The starting design is a nanobody that sits against a patch of loops on a bacterial ureidoglycolate hydrolase, using framework residues as well as all three CDRs.

Target sequence: MQIEAVNVLESDFSPYGRVYDMKSSQGSTDPATRTIHSEGPGWSDSYTVNPLISSNGSLGFTLGSACPFSSAKMERHLLTEEALFCAADPIVLAVAAPTEEDYPSAENIRAFVIEPGTVVVLNKGTWHDACHGVERAAHYYWMATCGLGASPWVEVKGGPVLVTAPEPANG

Starting nanobody: QVQLQESGGGLVQPGGSLRLSCAASGDISNIIAVGWYRQSPGKQRELVATILNNGDSEHVYSVKGRFTISRENAKNAWYLQMNSLKPEDTGVYYCHAGDFFGGESWGQGTQVTVSS

The two are predicted to dock like this:
Amino acid sequence: MQIEAVNVLESDFSPYGRVYDMKSSQGSTDPATRTIHSEGPGWSDSYTVNPLISSNGSLGFTLGSACPFSSAKMERHLLTEEALFCAADPIVLAVAAPTEEDYPSAENIRAFVIEPGTVVVLNKGTWHDACHGVERAAHYYWMATCGLGASPWVEVKGGPVLVTAPEPANG
Amino acid sequence: QVQLQESGGGLVQPGGSLRLSCAASGDISNIIAVGWYRQSPGKQRELVATILNNGDSEHVYSVKGRFTISRENAKNAWYLQMNSLKPEDTGVYYCHAGDFFGGESWGQGTQVTVSS
């Protein structure tokens, strides 16, 4: 099975979590993803109204290989959200919504492009793979509550799923 | 640093109940989460349920409604109440504790066998 990632800002991400467009001065129409903007001489900023993580958050830094990639196993965190954002280059995140099963299914996997300035927050229990770079290997940050115990990587039923990045607009 | 000891396993018929206990000793003040894991022969150890020090808990779908993780306030003991047991629940059950500084501790395991 093969899927192509779509831009997270142009998609309905709500089954998996929340999306913040940190570059937009208008923010989203959803109060749950609202940001507050301010500025002064030589700077401007935005911060999220709601906390990203419901408990203590550790910051992680991961290097993912380039797309395409094969998603054969996924993990989930039952008791913590996970915020994700790229360091410099865009990344692809493969996810599956929780079901009444203790494994992810290939038919439920979706993939999203996260560009610089976009922050994704996965709901507790959302199945996910490591992120991968759109055009090249890419670093990304994540934030979650760590130390809650090992979260086993679970085989994708009916997988693996080949995940591809979208074609460049200029070809 | 943290010592964990499980008890309460045994042989039970399908539909029966068991209560597993996990007693912690040592430097327990920094425990932030306790979980129960199980391992069937030939399979990897899998999460069953987990509970945070603030009382929030979750269970994997296959045991929801049948198993309940809990802790006794003011004590260093955690429990897994297992009801409506099925043969597929057979395995060695392990208690796991995670602490604020990233330390992890495992108990020795207790055998649960569900068989007619």

Residues are numbered sequentially along each chain, not by an antibody scheme. In CDR2, the binder's T50, L52 and E58 gather around target L79, with L52 also reaching target L148 and E58 reaching target L78. The binder's I32, A33, H96 and Y37 line the target loop from G147 to A150, while its framework residues V60, Y61 and S62 meet the target's acidic stretch from E100 to D102. All structures here are computed, and each change in binding reflects how a prediction rates the variant's interface, not a measurement.

What happens when the first round combines L52M, S57D and G98D? The variant is predicted to bind far more weakly, and the starting sequence remains the working design. Beforehand, binder L52 rests on target L79 and L148, while S57 and G98 graze target L79 and G147, respectively. The variant cannot be placed reliably, so its contacts are unknown. New charges beside these nonpolar residues may be costly, but no single mutation can be blamed.

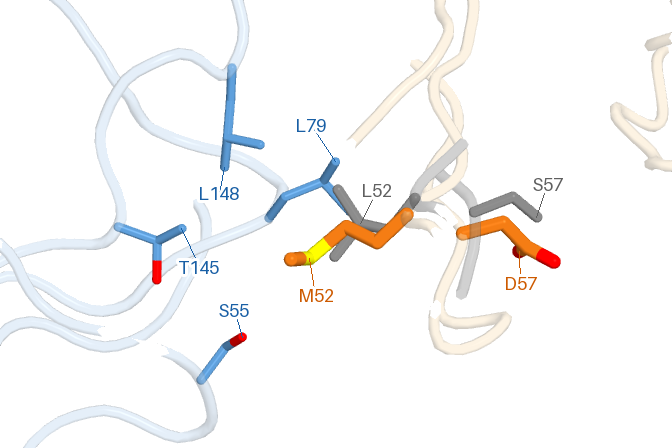
L52M and S57D are shown near target S55, L79, T145 and L148, with old side chains in gray, new ones in orange and target residues in blue. Dashes in these pictures mark polar contacts in a single prediction; the text counts only contacts that most of the models share.

Does shortening an acidic side chain with E58D matter? The mutation is predicted to be neutral and is not kept. Aspartate lies against target L78 and L79 just as glutamate does, which suggests that the extra methylene adds little here.

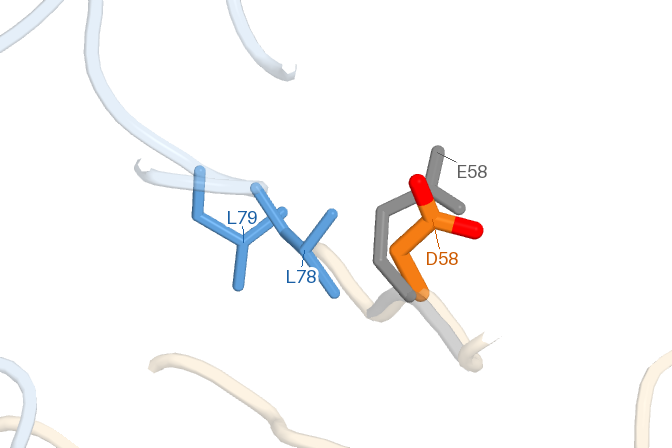
E58D is shown beside target L78 and L79.

How does CDR2 respond to T50L with D56E? This pair is predicted to bind more tightly and enters the working design. Leucine at position 50 keeps the contact with target L79 and extends to target L148. Where D56 only skims target L79, the longer glutamate lies against it and forms a salt bridge with target K124. Either the added nonpolar contact or the charge pairing could account for the gain.

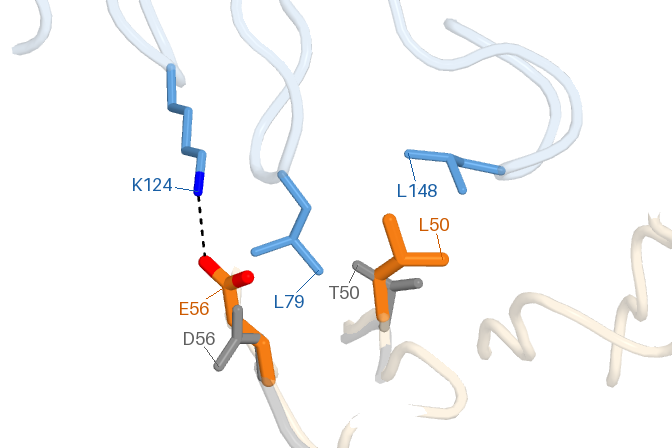
T50L and D56E are shown with target L79, K124 and L148.

What does L50V do to the newly placed leucine's position? It gives a poorer predicted binder, so L50 stays. Valine, shorter and branched closer to the backbone, still meets target L79 but no longer reaches target L148. That lost contact may explain the decline in this particular background.

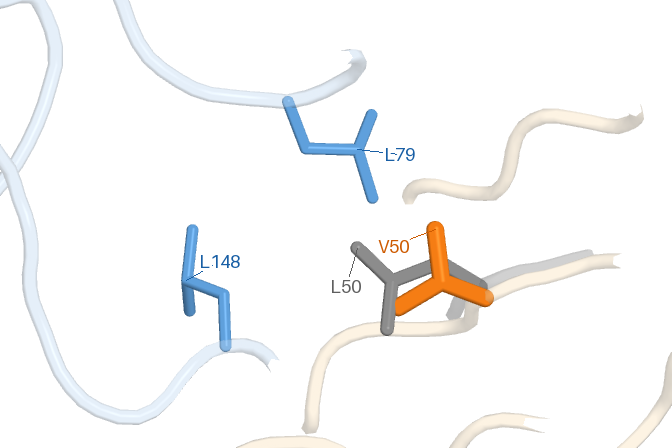
L50V is shown next to target L79 and L148.

What comes of trimming three side chains with I32V, A33G and S57A? Together they are predicted to be beneficial, and all three are carried forward. In CDR1, V32 touches target L148 as well as G147, which isoleucine already contacts. G33 gives up most of alanine's contact with target L148, and binder L50 loses its own. Position 57 remains at the fringe of target L79. Smaller CDR1 residues may let the target loop settle closer, though this round does not separate the mutations.

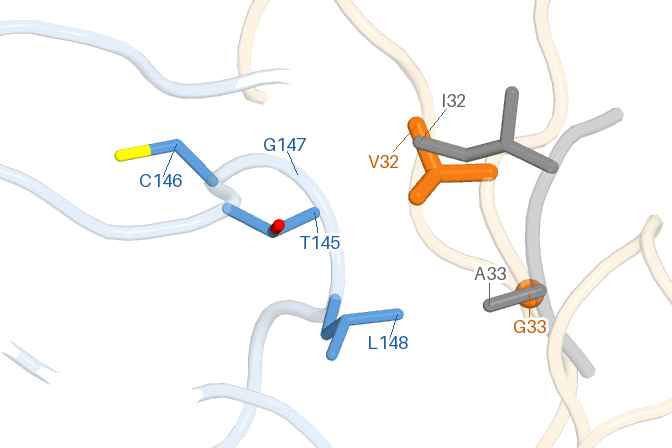
I32V and A33G are shown along target T145, C146, G147 and L148.

What if L50T restores the original threonine, alongside E104Q? Predicted binding is about the same, and the working design is unchanged. T50 contacts target L78 as well as L79, whereas Q104 loses the glutamate's contact with target G149. The effects could offset each other, or both could be small. Either way, leucine does not appear essential at position 50 in this setting.

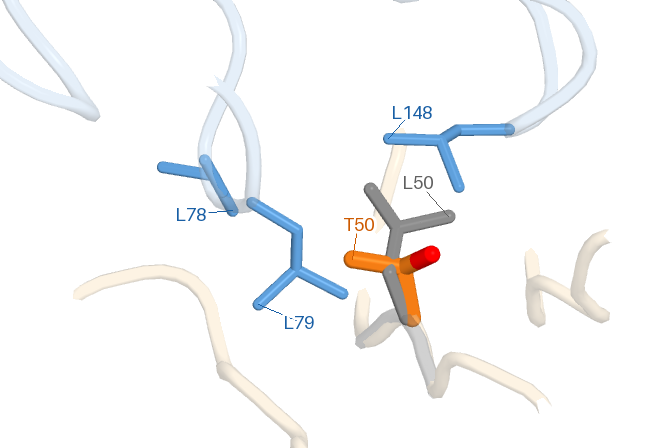
L50T is shown among target L78, L79 and L148.

How do D99E and E104R play out in CDR3? The variant is predicted to bind more weakly and is set aside. In the working design, the backbone of D99 hydrogen bonds to the backbone of target G147, and E104 rests against target G149. Afterwards, E99 only brushes G147 and R104 finds no lasting partner. CDR3 seems to loosen its hold on this loop, through either mutation or both.

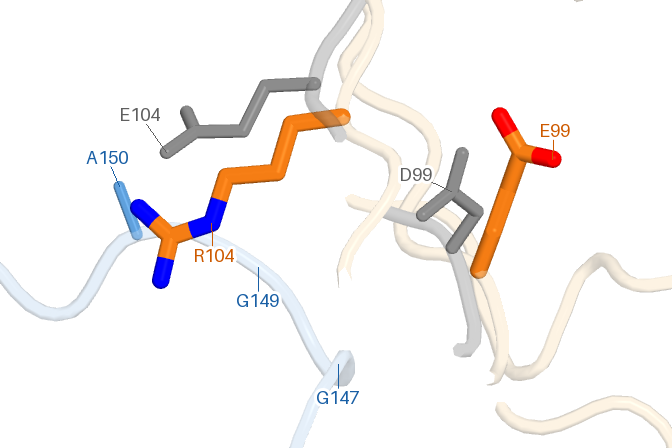
E104R and D99E are shown near target G147, G149 and A150.

What is the effect of V32S together with D99P? The combination is predicted to be neutral, and neither mutation is adopted. S32 retains valine's contacts with target G147 and L148 and adds hydrogen bonds to the backbone of target C146 and G147. Proline, which has no backbone NH and restricts the chain's shape, loses the bond from position 99 to target G147. A gain in CDR1 may be balancing a loss in CDR3.

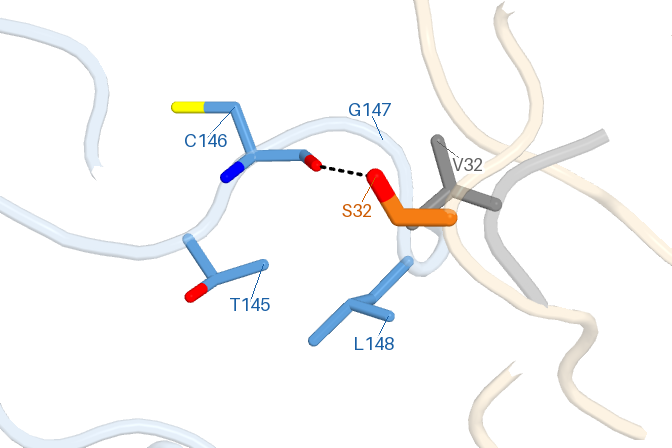
V32S is shown beside target T145, C146, G147 and L148.

Where do I51F, E56Q and D99F take the design? They make it a poorer predicted binder and are dropped. Position 51 stays marginal to target L79. Uncharged Q56 trades the salt bridge with target K124 for a hydrogen bond, and both it and binder L52 come away from target L79. F99 loses the backbone bond to target G147. Any of these losses could contribute.

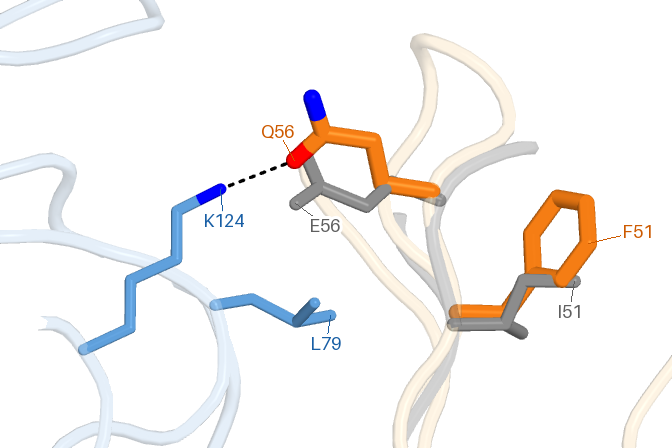
E56Q and I51F are shown with target L79 and K124.

What follows when G98S alone adds a small polar side chain? The mutation is predicted to be deleterious, so glycine stays. G98 has only a glancing contact with target G147, while serine presses against it and hydrogen bonds to the backbone of target G149. These added contacts do not explain the result. Glycine may allow a CDR3 backbone shape that serine disfavors.

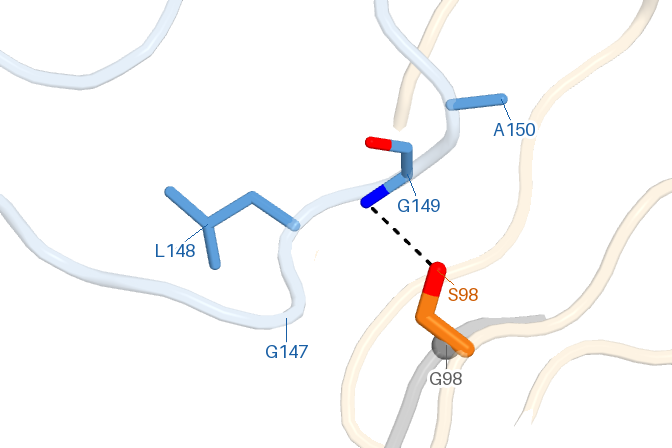
G98S is shown against target G147, L148, G149 and A150.

How do two beta-branched replacements, L52I and A57T, fare? Predicted binding is weaker, and both are left behind. I52 contacts target L79 and L148 as leucine does, and T57 is as peripheral to target L79 as alanine, so the contacts offer no clear cause. Branching next to the backbone might strain CDR2 at either position.

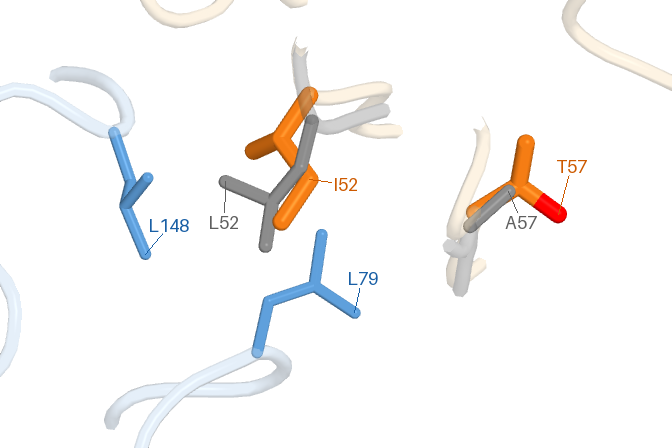
L52I and A57T are shown near target L79 and L148.

What happens when L52G removes that side chain altogether? The result is a better predicted binder, and G52 joins the working design. Leucine's packing against target L79 and L148 dwindles to faint contact, so the gain does not come from new interactions at this position. Glycine may relieve crowding or give CDR2 the freedom to seat its other residues more comfortably.

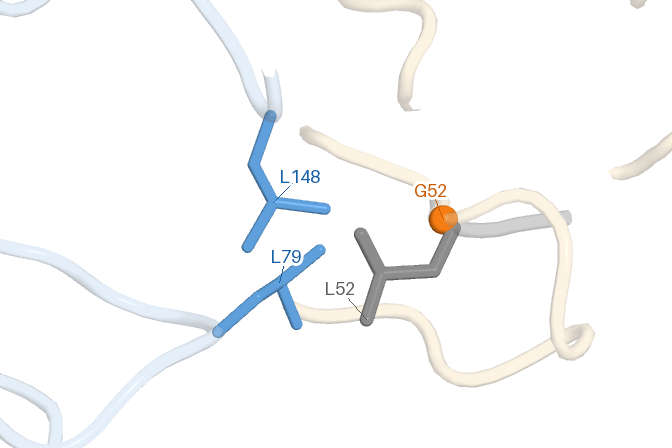
L52G is shown facing target L79 and L148.

What does an aromatic ring do at position 50, through L50F? This variant is predicted to bind much more weakly, and leucine is retained. L50 sits against target L79, but with phenylalanine no dependable binding arrangement emerges. The rigid ring is plausibly too bulky for a site that accommodates leucine or threonine.

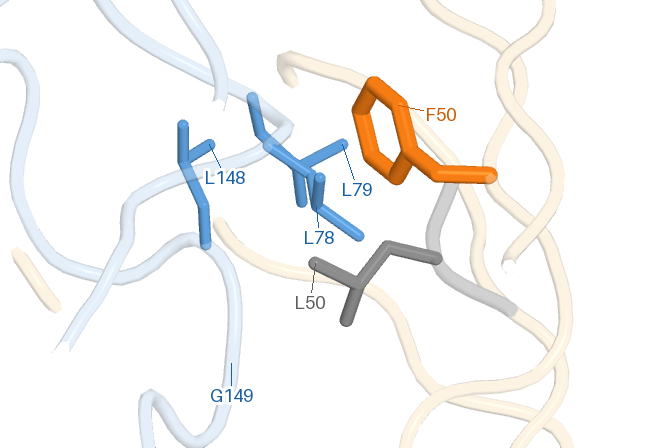
L50F is shown among target L78, L79, L148 and G149.

How does replacing two glycines, with G33I and G98P, turn out? The pair is predicted to be strongly deleterious and is discarded. In the working design, G33 now makes a backbone-to-backbone hydrogen bond with target G147, and G98 lies at the edge of that same residue. The variant's placement is too uncertain to assign contacts. Bulk at 33 or rigidity at 98 could obstruct the close approach of the target loop.

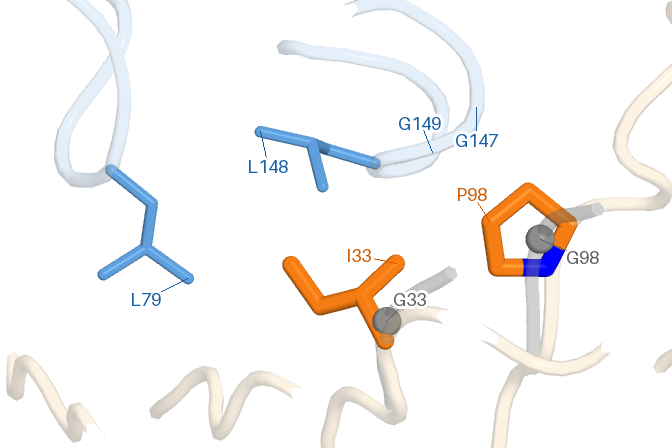
G33I and G98P are shown with target L79, G147, L148 and G149.

What does G52P, a move from a flexible residue to a constrained one, bring? It yields a poorer predicted binder, so G52 remains. Proline gains contact with target L79, but binder E56 loses both its packing there and its salt bridge to target K124, and binder V32 leaves target L148. A local gain thus seems to come at the expense of the surrounding fit.

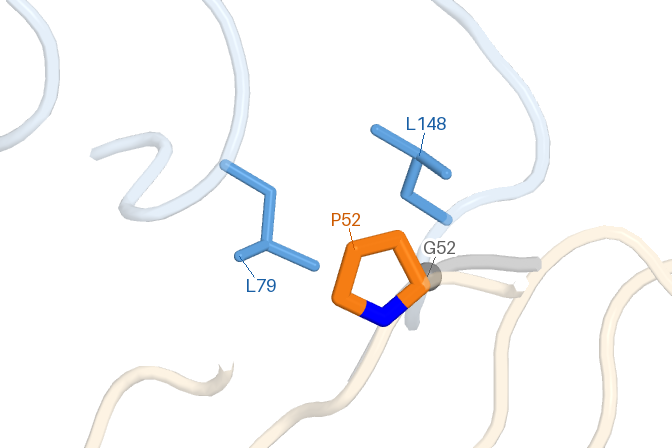
G52P is shown beside target L79 and L148.

How does CDR1 take G33S with V34L? The variant is predicted to bind far more weakly and is not kept. In place of glycine's bond to target G147, S33 bonds to the backbone of target G147, L148 and G149 and leans on L148. However, L34 loses valine's slight contact with target L148, and binder H96 and W106 both part from target A150. The new bonds may hold the loop in a less favorable position, though V34L could also be responsible.

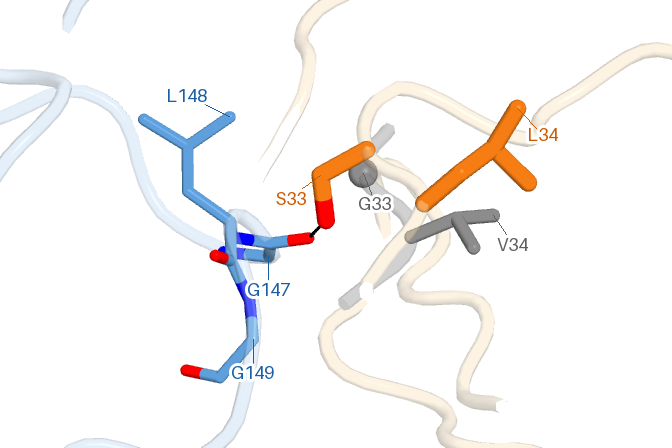
G33S and V34L are shown along target G147, L148 and G149.

What results from L50W? Tryptophan makes a far poorer predicted binder, and the working design keeps L50. Leucine's contact with target L79 gives way to a complex with no trustworthy placement. Together with the phenylalanine round, this points to limited room for aromatic side chains here.

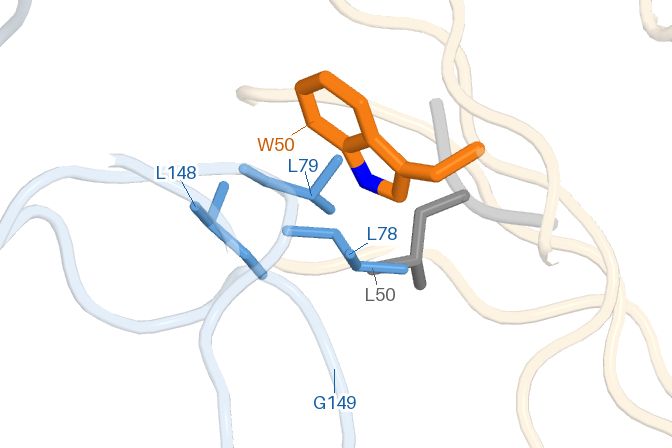
L50W is shown among target L78, L79, L148 and G149.

The best design overall carries I32V, A33G, T50L, L52G, D56E and S57A. It is predicted to bind far more tightly than the start, and its interface is modelled with confidence.

Final nanobody: QVQLQESGGGLVQPGGSLRLSCAASGDISNIVGVGWYRQSPGKQRELVALIGNNGEAEHVYSVKGRFTISRENAKNAWYLQMNSLKPEDTGVYYCHAGDFFGGESWGQGTQVTVSS

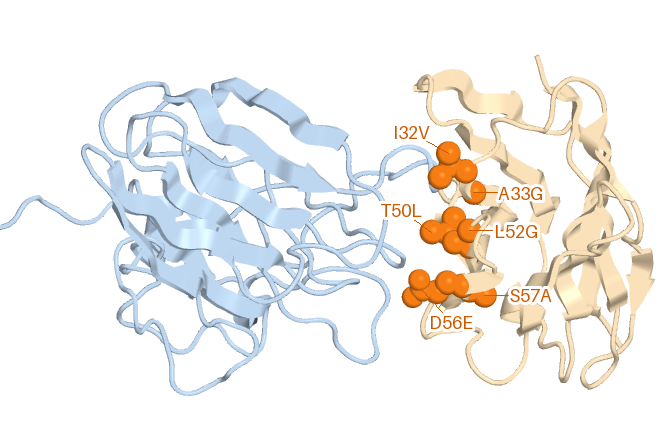
The whole final complex is shown with the target in pale blue, the binder in pale orange and the side chains that differ from the start as orange spheres.

Around target L78 and L79, the predictions favor moderate side chains and a flexible CDR2. Leucine suits binder position 50, and threonine appears tolerated, while valine does less well and aromatic rings do much worse. Position 52 prefers glycine to leucine or proline. Glutamate at 56 spans target L79 and K124, although its benefit is never isolated, and either acidic residue serves at 58.

Along target G147 to A150, the predictions favor a close backbone approach, with a modest side chain at binder position 32, glycines at 33 and 98, and D99 left in place unless its lost hydrogen bond is offset. Binder Y37, H96 and W106 hold the A150 end of that loop, L47 meets target L78, and V60, Y61 and S62 engage the target's E100 to D102 stretch, though no round tests alternatives at these positions. The changes to avoid are aromatic bulk at 50, rigidity at 52 and added side chains at 33 or 98, even ones that offer new hydrogen bonds.